# Changing a minibinder against a single-stranded DNA-binding protein

The target is a single-stranded DNA-binding protein from the Parcubacteria group, possibly just one domain of it.

Target sequence: MILLSNLIITFMNKAQLIGNLTKDVELRNTQSGKIVGGVTLATNKTITDQAGNKNKQATFHNLVIWNKAAEILAQYAHKGSKIYVEGEISNRSYDKPDGTKGYVSEIIVQEFEFLDGKAPDGAEPRETTAAPRTAAAAPKKPVGESEQSGTEEISVKNIPF

Starting design: QHHSSYEDAIEEYNARNNAFRFGYAEVMDNGEGKSKKQLNREFWALVRKYMAEYRAKRAARRQ

Backbone model:
Amino acid sequence: MILLSNLIITFMNKAQLIGNLTKDVELRNTQSGKIVGGVTLATNKTITDQAGNKNKQATFHNLVIWNKAAEILAQYAHKGSKIYVEGEISNRSYDKPDGTKGYVSEIIVQEFEFLDGKAPDGAEPRETTAAPRTAAAAPKKPVGESEQSGTEEISVKNIPF
Amino acid sequence: QHHSSYEDAIEEYNARNNAFRFGYAEVMDNGEGKSKKQLNREFWALVRKYMAEYRAKRAARRQ
Repeated sequence: MILLSNLIITFMNKAQLIGNLTKDVELRNTQSGKIVGGVTLATNKTITDQAGNKNKQATFHNLVIWNKAAEILAQYAHKGSKIYVEGEISNRSYDKPDGTKGYVSEIIVQEFEFLDGKAPDGAEPRETTAAPRTAAAAPKKPVGESEQSGTEEISVKNIPF
Repeated sequence: QHHSSYEDAIEEYNARNNAFRFGYAEVMDNGEGKSKKQLNREFWALVRKYMAEYRAKRAARRQ
């Protein structure tokens, strides 16, 4: 029973969202040579007013995506794309010139999935968590039989912070 | 000119959000060993740089 009392205190910081991109993903290179992607995700909630009318309330989420995941998201998603996003909430402050604090809330994306029913160009894929099937390879990379030359694992889980 | 003034304000607001996002990403990527005060200075310098880039691009489009 000492093992239970010796369990590592596991902190959890996870957001899960399904929404639409408000614009195309923008990419920049950092000074260290990493790639960072930025985009805003809109999620909606249906609200019924007292007259029984249904209205949508939008919430906007700042997404940050790193490295290979950023490239893949930018390549296959566009304004209006519906995606599932899973990541870590990053709440930060900064000092404003007037001496007060400003706050920023972002989601550091760890995983994402395309939910439009067509993640890459072409056929309707099943819900696989792996890279998009050969649909991404058919027009993009005319490599022989395998995609091994580009088969590094595509995941946002190991984004350096 | 009325609508363009309103639309310009929204476009600038969105550009500022991106400047904040990328400025913060850069500072966090390069923040090892730096004090909070130094990181805050670098953050604002990047935000100003990115906004200047945006405004220069916008001015070029409006010619």

Every structure and every effect on binding described here is a computer prediction, not a measurement.

The 63-residue binder lays two helices against a site made mostly of strands. On helix 1, Arg21, Phe22 and Ala25 cover the target's surface around Val36, Gly38, Val64 and Trp66, while Asp29 meets its Thr30, Ser32 and Lys34. Helix 2 sets Phe43 and Trp44 against the target's Tyr94, and Tyr50 and Glu53 beside its Arg28. Each trial is compared with the parent, the best design so far.

## 1. Asn14Ala

With Asn14Ala, predicted binding is essentially unchanged. Asn14, on helix 1, has no stable contact with the target, and alanine only grazes the target's Lys23, so little is lost or gained. The starting design remains the parent.

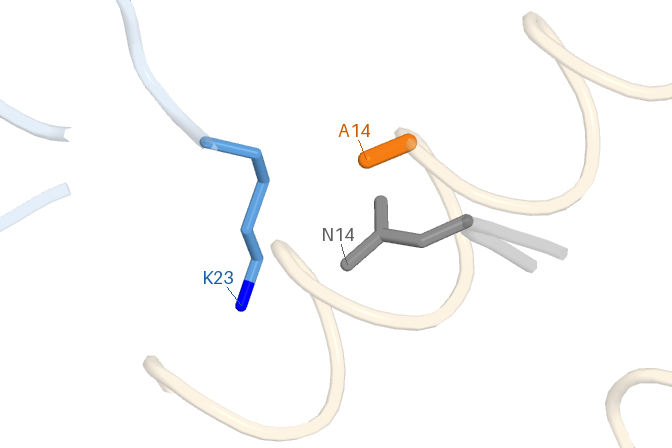
Asn14Ala near the target's Lys23, with the old side chain gray, the new one orange and target residues blue. Here and below, any dashes link polar atoms that lie close in one sampled model; the description keeps to bonds found in a majority of the models.

## 2. Glu11Asp/Glu26Met

Predicted affinity increases with Glu11Asp/Glu26Met. Both positions lie on helix 1. Glu11 had no lasting partner, whereas Asp11 forms a salt bridge with the target's Lys23. The binder's Glu26 lay against the target's Thr30 and Gln31, hydrogen-bonding to the Gln31 backbone. Methionine instead lies along the target's Arg28, Asn29 and Thr30, and the binder's Asp29 takes up a bond to that backbone.

Either the charge pair or methionine's flexible, nonpolar packing could be responsible. Both changes are carried forward.

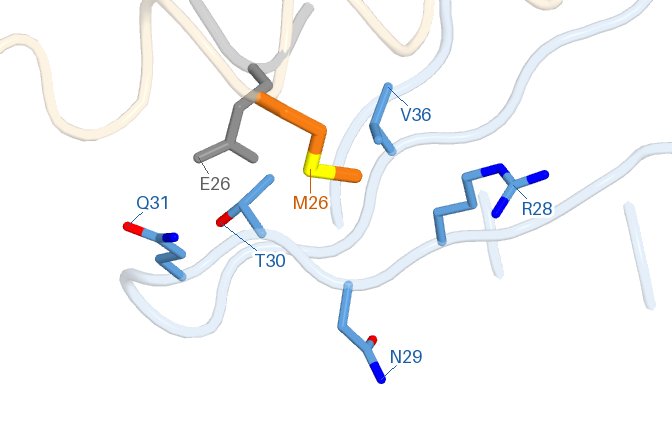
Glu26Met with the target's Arg28, Asn29, Thr30, Gln31 and Val36.

## 3. Asp29Phe

Asp29Phe is predicted to weaken binding greatly. Asp29, late in helix 1, hydrogen-bonds to the target's Thr30 and Ser32 and to the backbone of Gln31 and Ser32. The variant cannot be placed reliably on the target. A bulky ring offers none of those bonds, which probably explains the loss. The parent keeps Asp29.

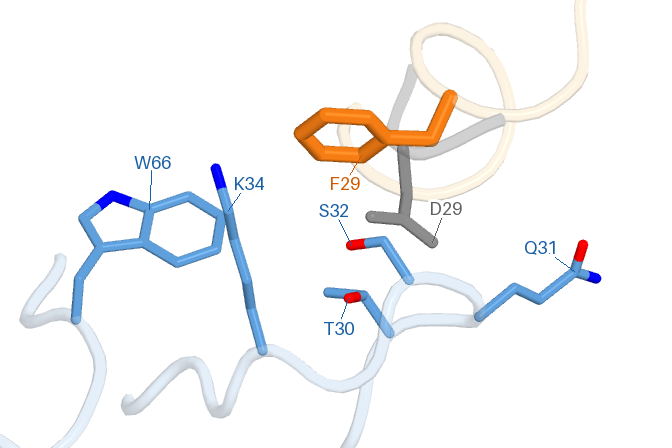
Asp29Phe with the target's Thr30, Gln31, Ser32, Lys34 and Trp66.

## 4. Asn17Asp

The modelled interface holds about level with Asn17Asp. Asn17, on helix 1, rests against the target's Asn62 and hydrogen-bonds to it. Aspartate has a similar shape and keeps the bond, which may be why the loss of some other helix 1 contacts matters little. The change is not kept.

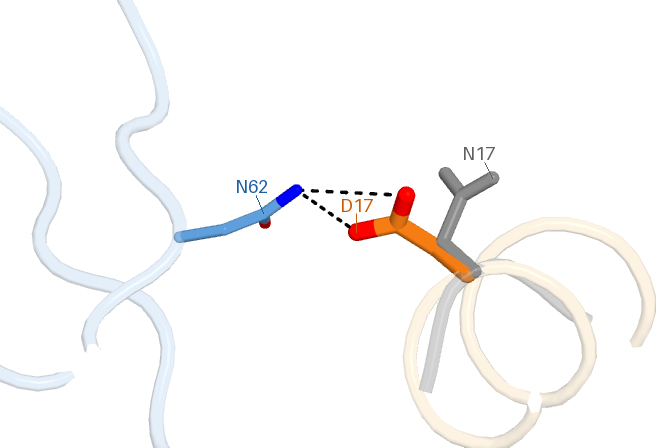
Asn17Asp beside the target's Asn62, with the old binder laid onto the new pose.

## 5. Ala25Tyr/Glu53Pro

Ala25Tyr/Glu53Pro leaves predicted affinity about where it was. Ala25 sits against the target's Val36 and Trp66. Tyrosine reaches to its Val64, Trp66 and Glu106, hydrogen-bonding to the last. On helix 2, proline, a poor helix former, removes Glu53's salt bridge with the target's Arg28. The binder's Asp11 loses its salt bridge too.

Gains and losses may cancel, but the two changes cannot be judged separately. Neither is kept.

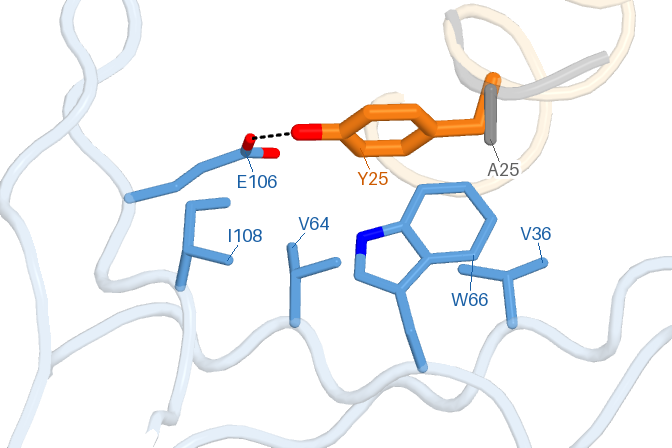
Ala25Tyr with the target's Val36, Val64, Trp66, Glu106 and Ile108.

## 6. Tyr50Ser

Predicted binding is weaker with Tyr50Ser. Tyr50, on helix 2, leans on the target's Arg28, which serine scarcely reaches, and the binder's Glu53 also loses its salt bridge to that arginine. The aromatic ring may both cover the arginine and hold it in place for the glutamate. Tyr50 stays.

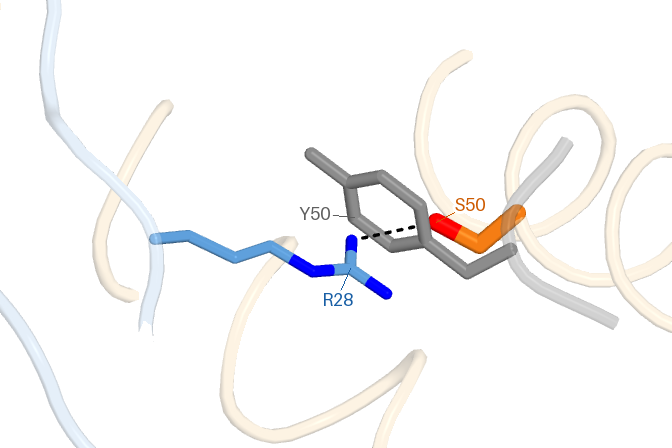
Tyr50Ser beside the target's Arg28.

## 7. Ala25Val

With Ala25Val, the modelled interface deteriorates sharply. Alanine's methyl group fits against the target's Val36 and Trp66, but no dependable binding pose emerges with valine. Size alone is an unlikely explanation, since tyrosine was accommodated in trial 5, albeit with a second change. Valine branches right beside the backbone, which may crowd this spot and suits a helix less well. The parent stands.

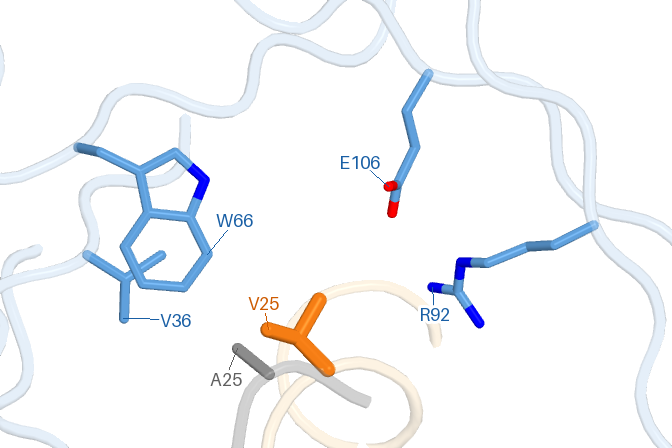
Ala25Val laid onto the earlier design's pose, with the target's Val36, Trp66, Arg92 and Glu106.

## 8. Asn14Ala

Asn14Ala, now made in the parent carrying Asp11 and Met26, is predicted to strengthen binding. Here Asn14 hydrogen-bonds to the target's Thr22 and Thr40, while alanine only brushes its Lys23 and Thr40. The contacts do not explain the gain, though alanine's preference for helices may contribute.

The same change was neutral in trial 1, so an effect can depend on the rest of the design. Ala14 is carried forward.

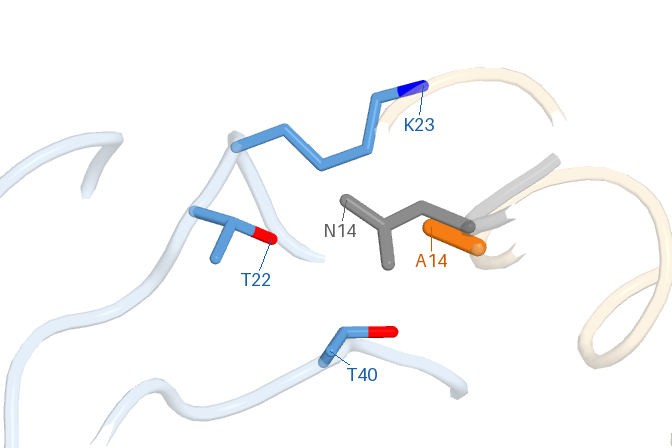
Asn14Ala with the target's Thr22, Lys23 and Thr40.

## 9. Phe22Leu

Predicted affinity decreases with Phe22Leu. Phe22, in the middle of the helix 1 contact face, lies over the target's Gly37 and Gly38, bordered by its Glu26, Arg28 and Val36. Leucine touches the same residues, but a flat ring probably covers the exposed glycine backbone better.

The binder's Asn17 also loses the target's Asn62, and its Glu53 ends up near the like-charged target Glu26. Phe22 is retained.

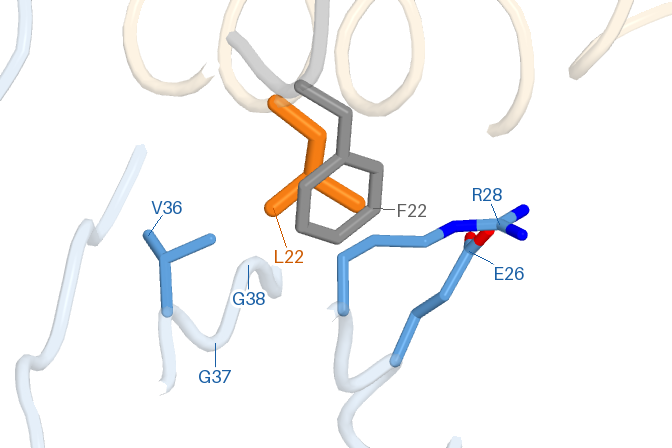
Phe22Leu with the target's Glu26, Arg28, Val36, Gly37 and Gly38.

## 10. Phe22Tyr

Phe22Tyr makes predicted binding much weaker. Where phenylalanine lay over the target's Val36, Gly37 and Gly38, the tyrosine variant has no reliable pose. Its extra hydroxyl may lack room or a hydrogen-bond partner. Together with leucine, this suggests a site closely matched to phenylalanine, which stays.

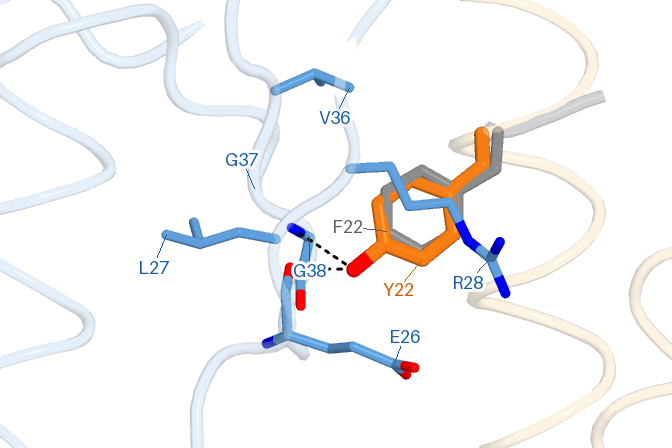
Phe22Tyr with the target's Glu26, Leu27, Arg28, Val36, Gly37 and Gly38.

## 11. Ile10Glu/Glu53Lys

The modelled interface deteriorates with Ile10Glu/Glu53Lys. Ile10, early in helix 1, rests on the target's Phe60, and Glu53 pairs with its Arg28. Neither replacement keeps a stable contact, and the binder's Asn17 loses the target's Asn62.

Glutamate is a poor partner for a nonpolar ring, and lysine shares arginine's charge, so either change could be to blame. Both are dropped.

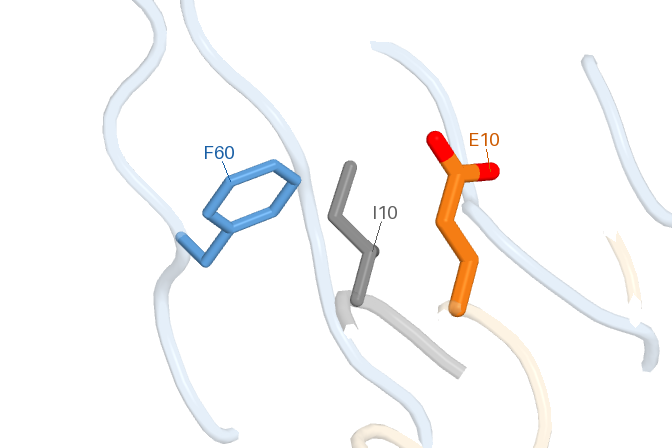
Ile10Glu beside the target's Phe60.

## 12. Ala25Leu

Predicted affinity falls steeply with Ala25Leu. Leucine still touches the target's Trp66 but loses alanine's contact with its Val36. A new salt bridge from the binder's Lys36 to the target's Asp95 does not compensate.

Branched aliphatic side chains seem to fit badly here, whereas tyrosine's flat ring may have escaped crowding by reaching toward the target's Glu106. Ala25 remains.

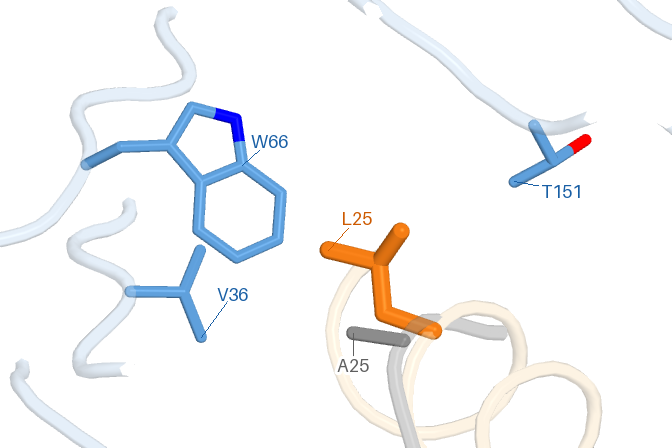
Ala25Leu beside the target's Val36 and Trp66.

## 13. Asp29Glu

Asp29Glu is predicted to weaken binding. Glutamate keeps the hydrogen bonds to the target's Thr30 and Ser32 but loses those to the Gln31 and Ser32 backbone. The binder's Ala25 also parts from the target's Val36. With the charge unchanged, the extra length is the likely problem. Aspartate stays.

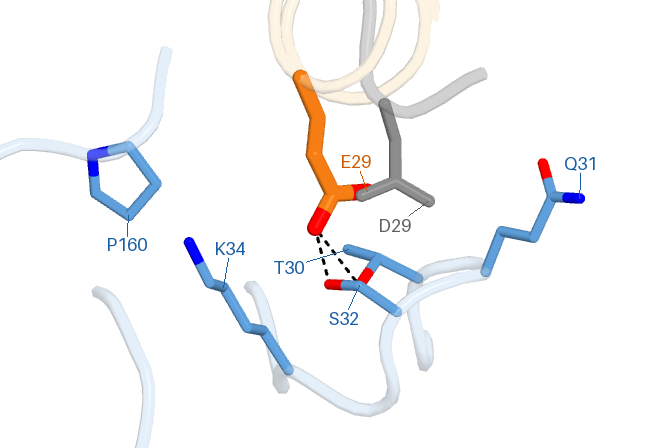
Asp29Glu with the target's Thr30, Gln31, Ser32 and Lys34.

## 14. Tyr13Phe

Tyr13Phe makes no appreciable difference to predicted binding. Either ring at this helix 1 position rests on the target's Phe60, so the hydroxyl appears dispensable. The binder's Ala14 and Asn18 pick up contacts without a clear benefit, and the parent is unchanged.

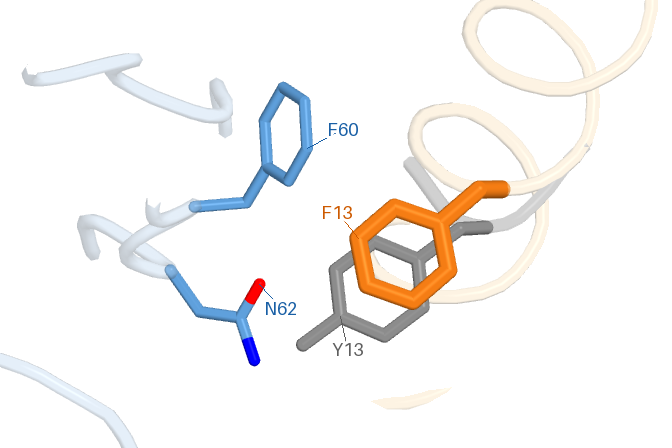
Tyr13Phe with the target's Phe60 and Asn62.

## 15. Arg21Thr

Predicted binding is much stronger with Arg21Thr. In the parent, Arg21 on helix 1 touches the target's Val64 and forms a salt bridge with its Glu106. Threonine keeps the Val64 contact and hydrogen-bonds to both Asn62 and Glu106 of the target.

Nearby, the binder's Ala14 settles against the target's Lys23, Asn17 bonds to its Thr40, and Asn18 to its Val39 backbone. A compact polar side chain may let the helix seat better than a long, flexible arginine does, even at the cost of a salt bridge. Thr21 is carried forward.

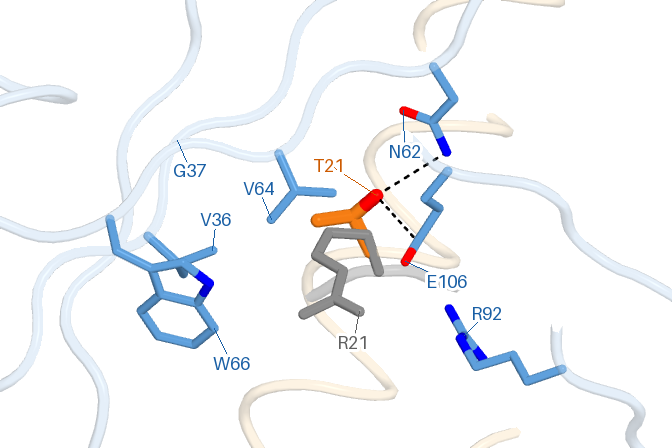
Arg21Thr with the target's Val36, Gly37, Asn62, Val64, Trp66, Arg92 and Glu106.

## 16. Asn30Gln

With Asn30Gln, predicted affinity holds steady. Asn30, late in helix 1, hardly reaches the target's Gln31, while the longer glutamine rests against it. This contact with a loop at the site's edge seems to add little, and the change is not kept.

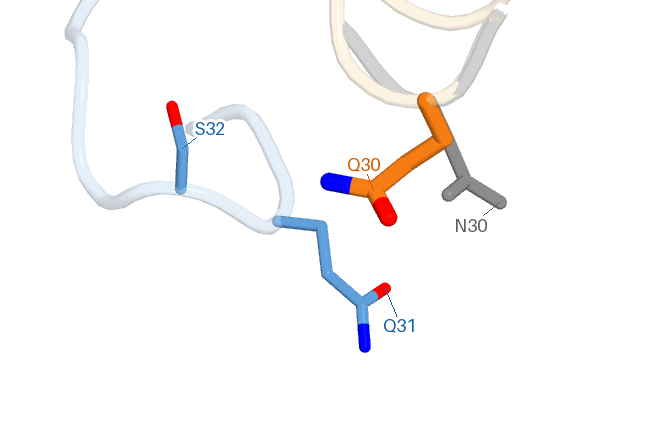
Asn30Gln near the target's Gln31 and Ser32, with the old binder laid onto the new pose.

## 17. Ala25Val/Tyr54Ala

The modelled interface deteriorates severely with Ala25Val/Tyr54Ala. In the parent, Ala25 meets the target's Val36 and Trp66, while Tyr54 on helix 2 only grazes its Lys23. The variant has no trustworthy pose. Valine alone did the same in trial 7, making it the likely cause, and the effect of Tyr54Ala remains unknown. Neither is kept.

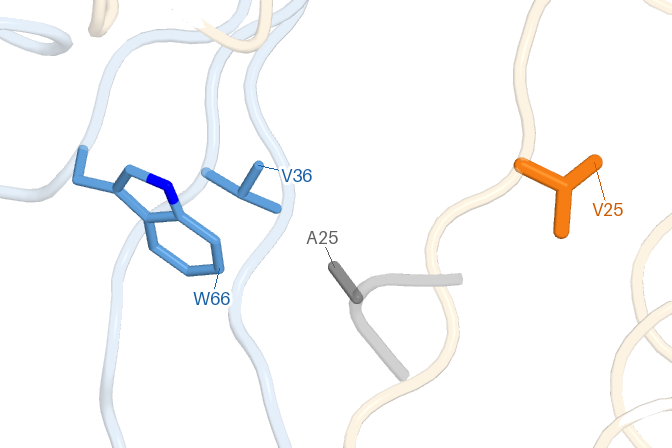
Ala25Val laid onto the earlier design's pose, with the target's Val36 and Trp66.

## The final design

The best design comes from trial 15 and carries Glu11Asp/Asn14Ala/Arg21Thr/Glu26Met. Its interface is modelled with confidence, and its predicted binding is far stronger than that of the starting design.

Final sequence: QHHSSYEDAIDEYAARNNAFTFGYAMVMDNGEGKSKKQLNREFWALVRKYMAEYRAKRAARRQ

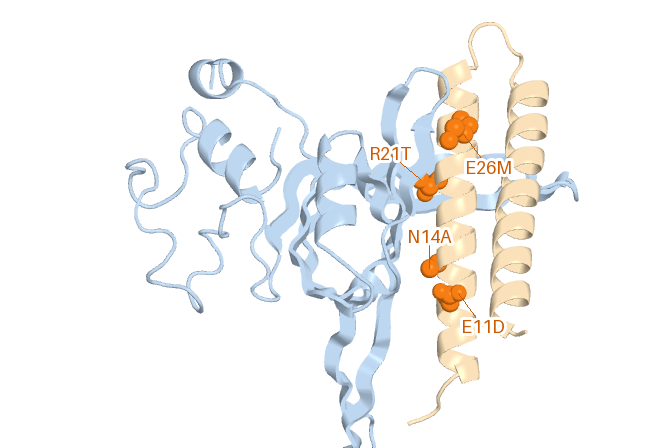
The final complex, with the target pale blue, the binder pale orange and side chains that differ from the start as orange spheres.

## What this target wants from a binder

The predictions favor a close fit along the middle of helix 1. Binder position 21 does best with a compact polar side chain, threonine, between the target's Asn62, Val64 and Glu106. Position 22 favors phenylalanine over the target's Gly37 and Gly38, and position 25 alanine against its Val36 and Trp66. Position 29 favors a short acid that bonds to the target's Thr30 to Ser32 stretch.

Around this core, the predictions favor Ala14, the combination of Asp11 and Met26, and an aromatic ring at position 50 against the target's Arg28. Keeping Ile10 on the target's Phe60 and Glu53 by its Arg28 looks prudent, though neither was changed alone. The binder's Phe20, Phe43 and Trp44 surround the target's Tyr94 but were never varied. Positions 13, 17 and 30 tolerate the conservative changes tried.

The changes the predictions advise against are leucine or tyrosine at 22, valine or leucine at 25, phenylalanine or glutamate at 29, and serine at 50. In the core, even one added hydroxyl or methylene group can weaken predicted binding.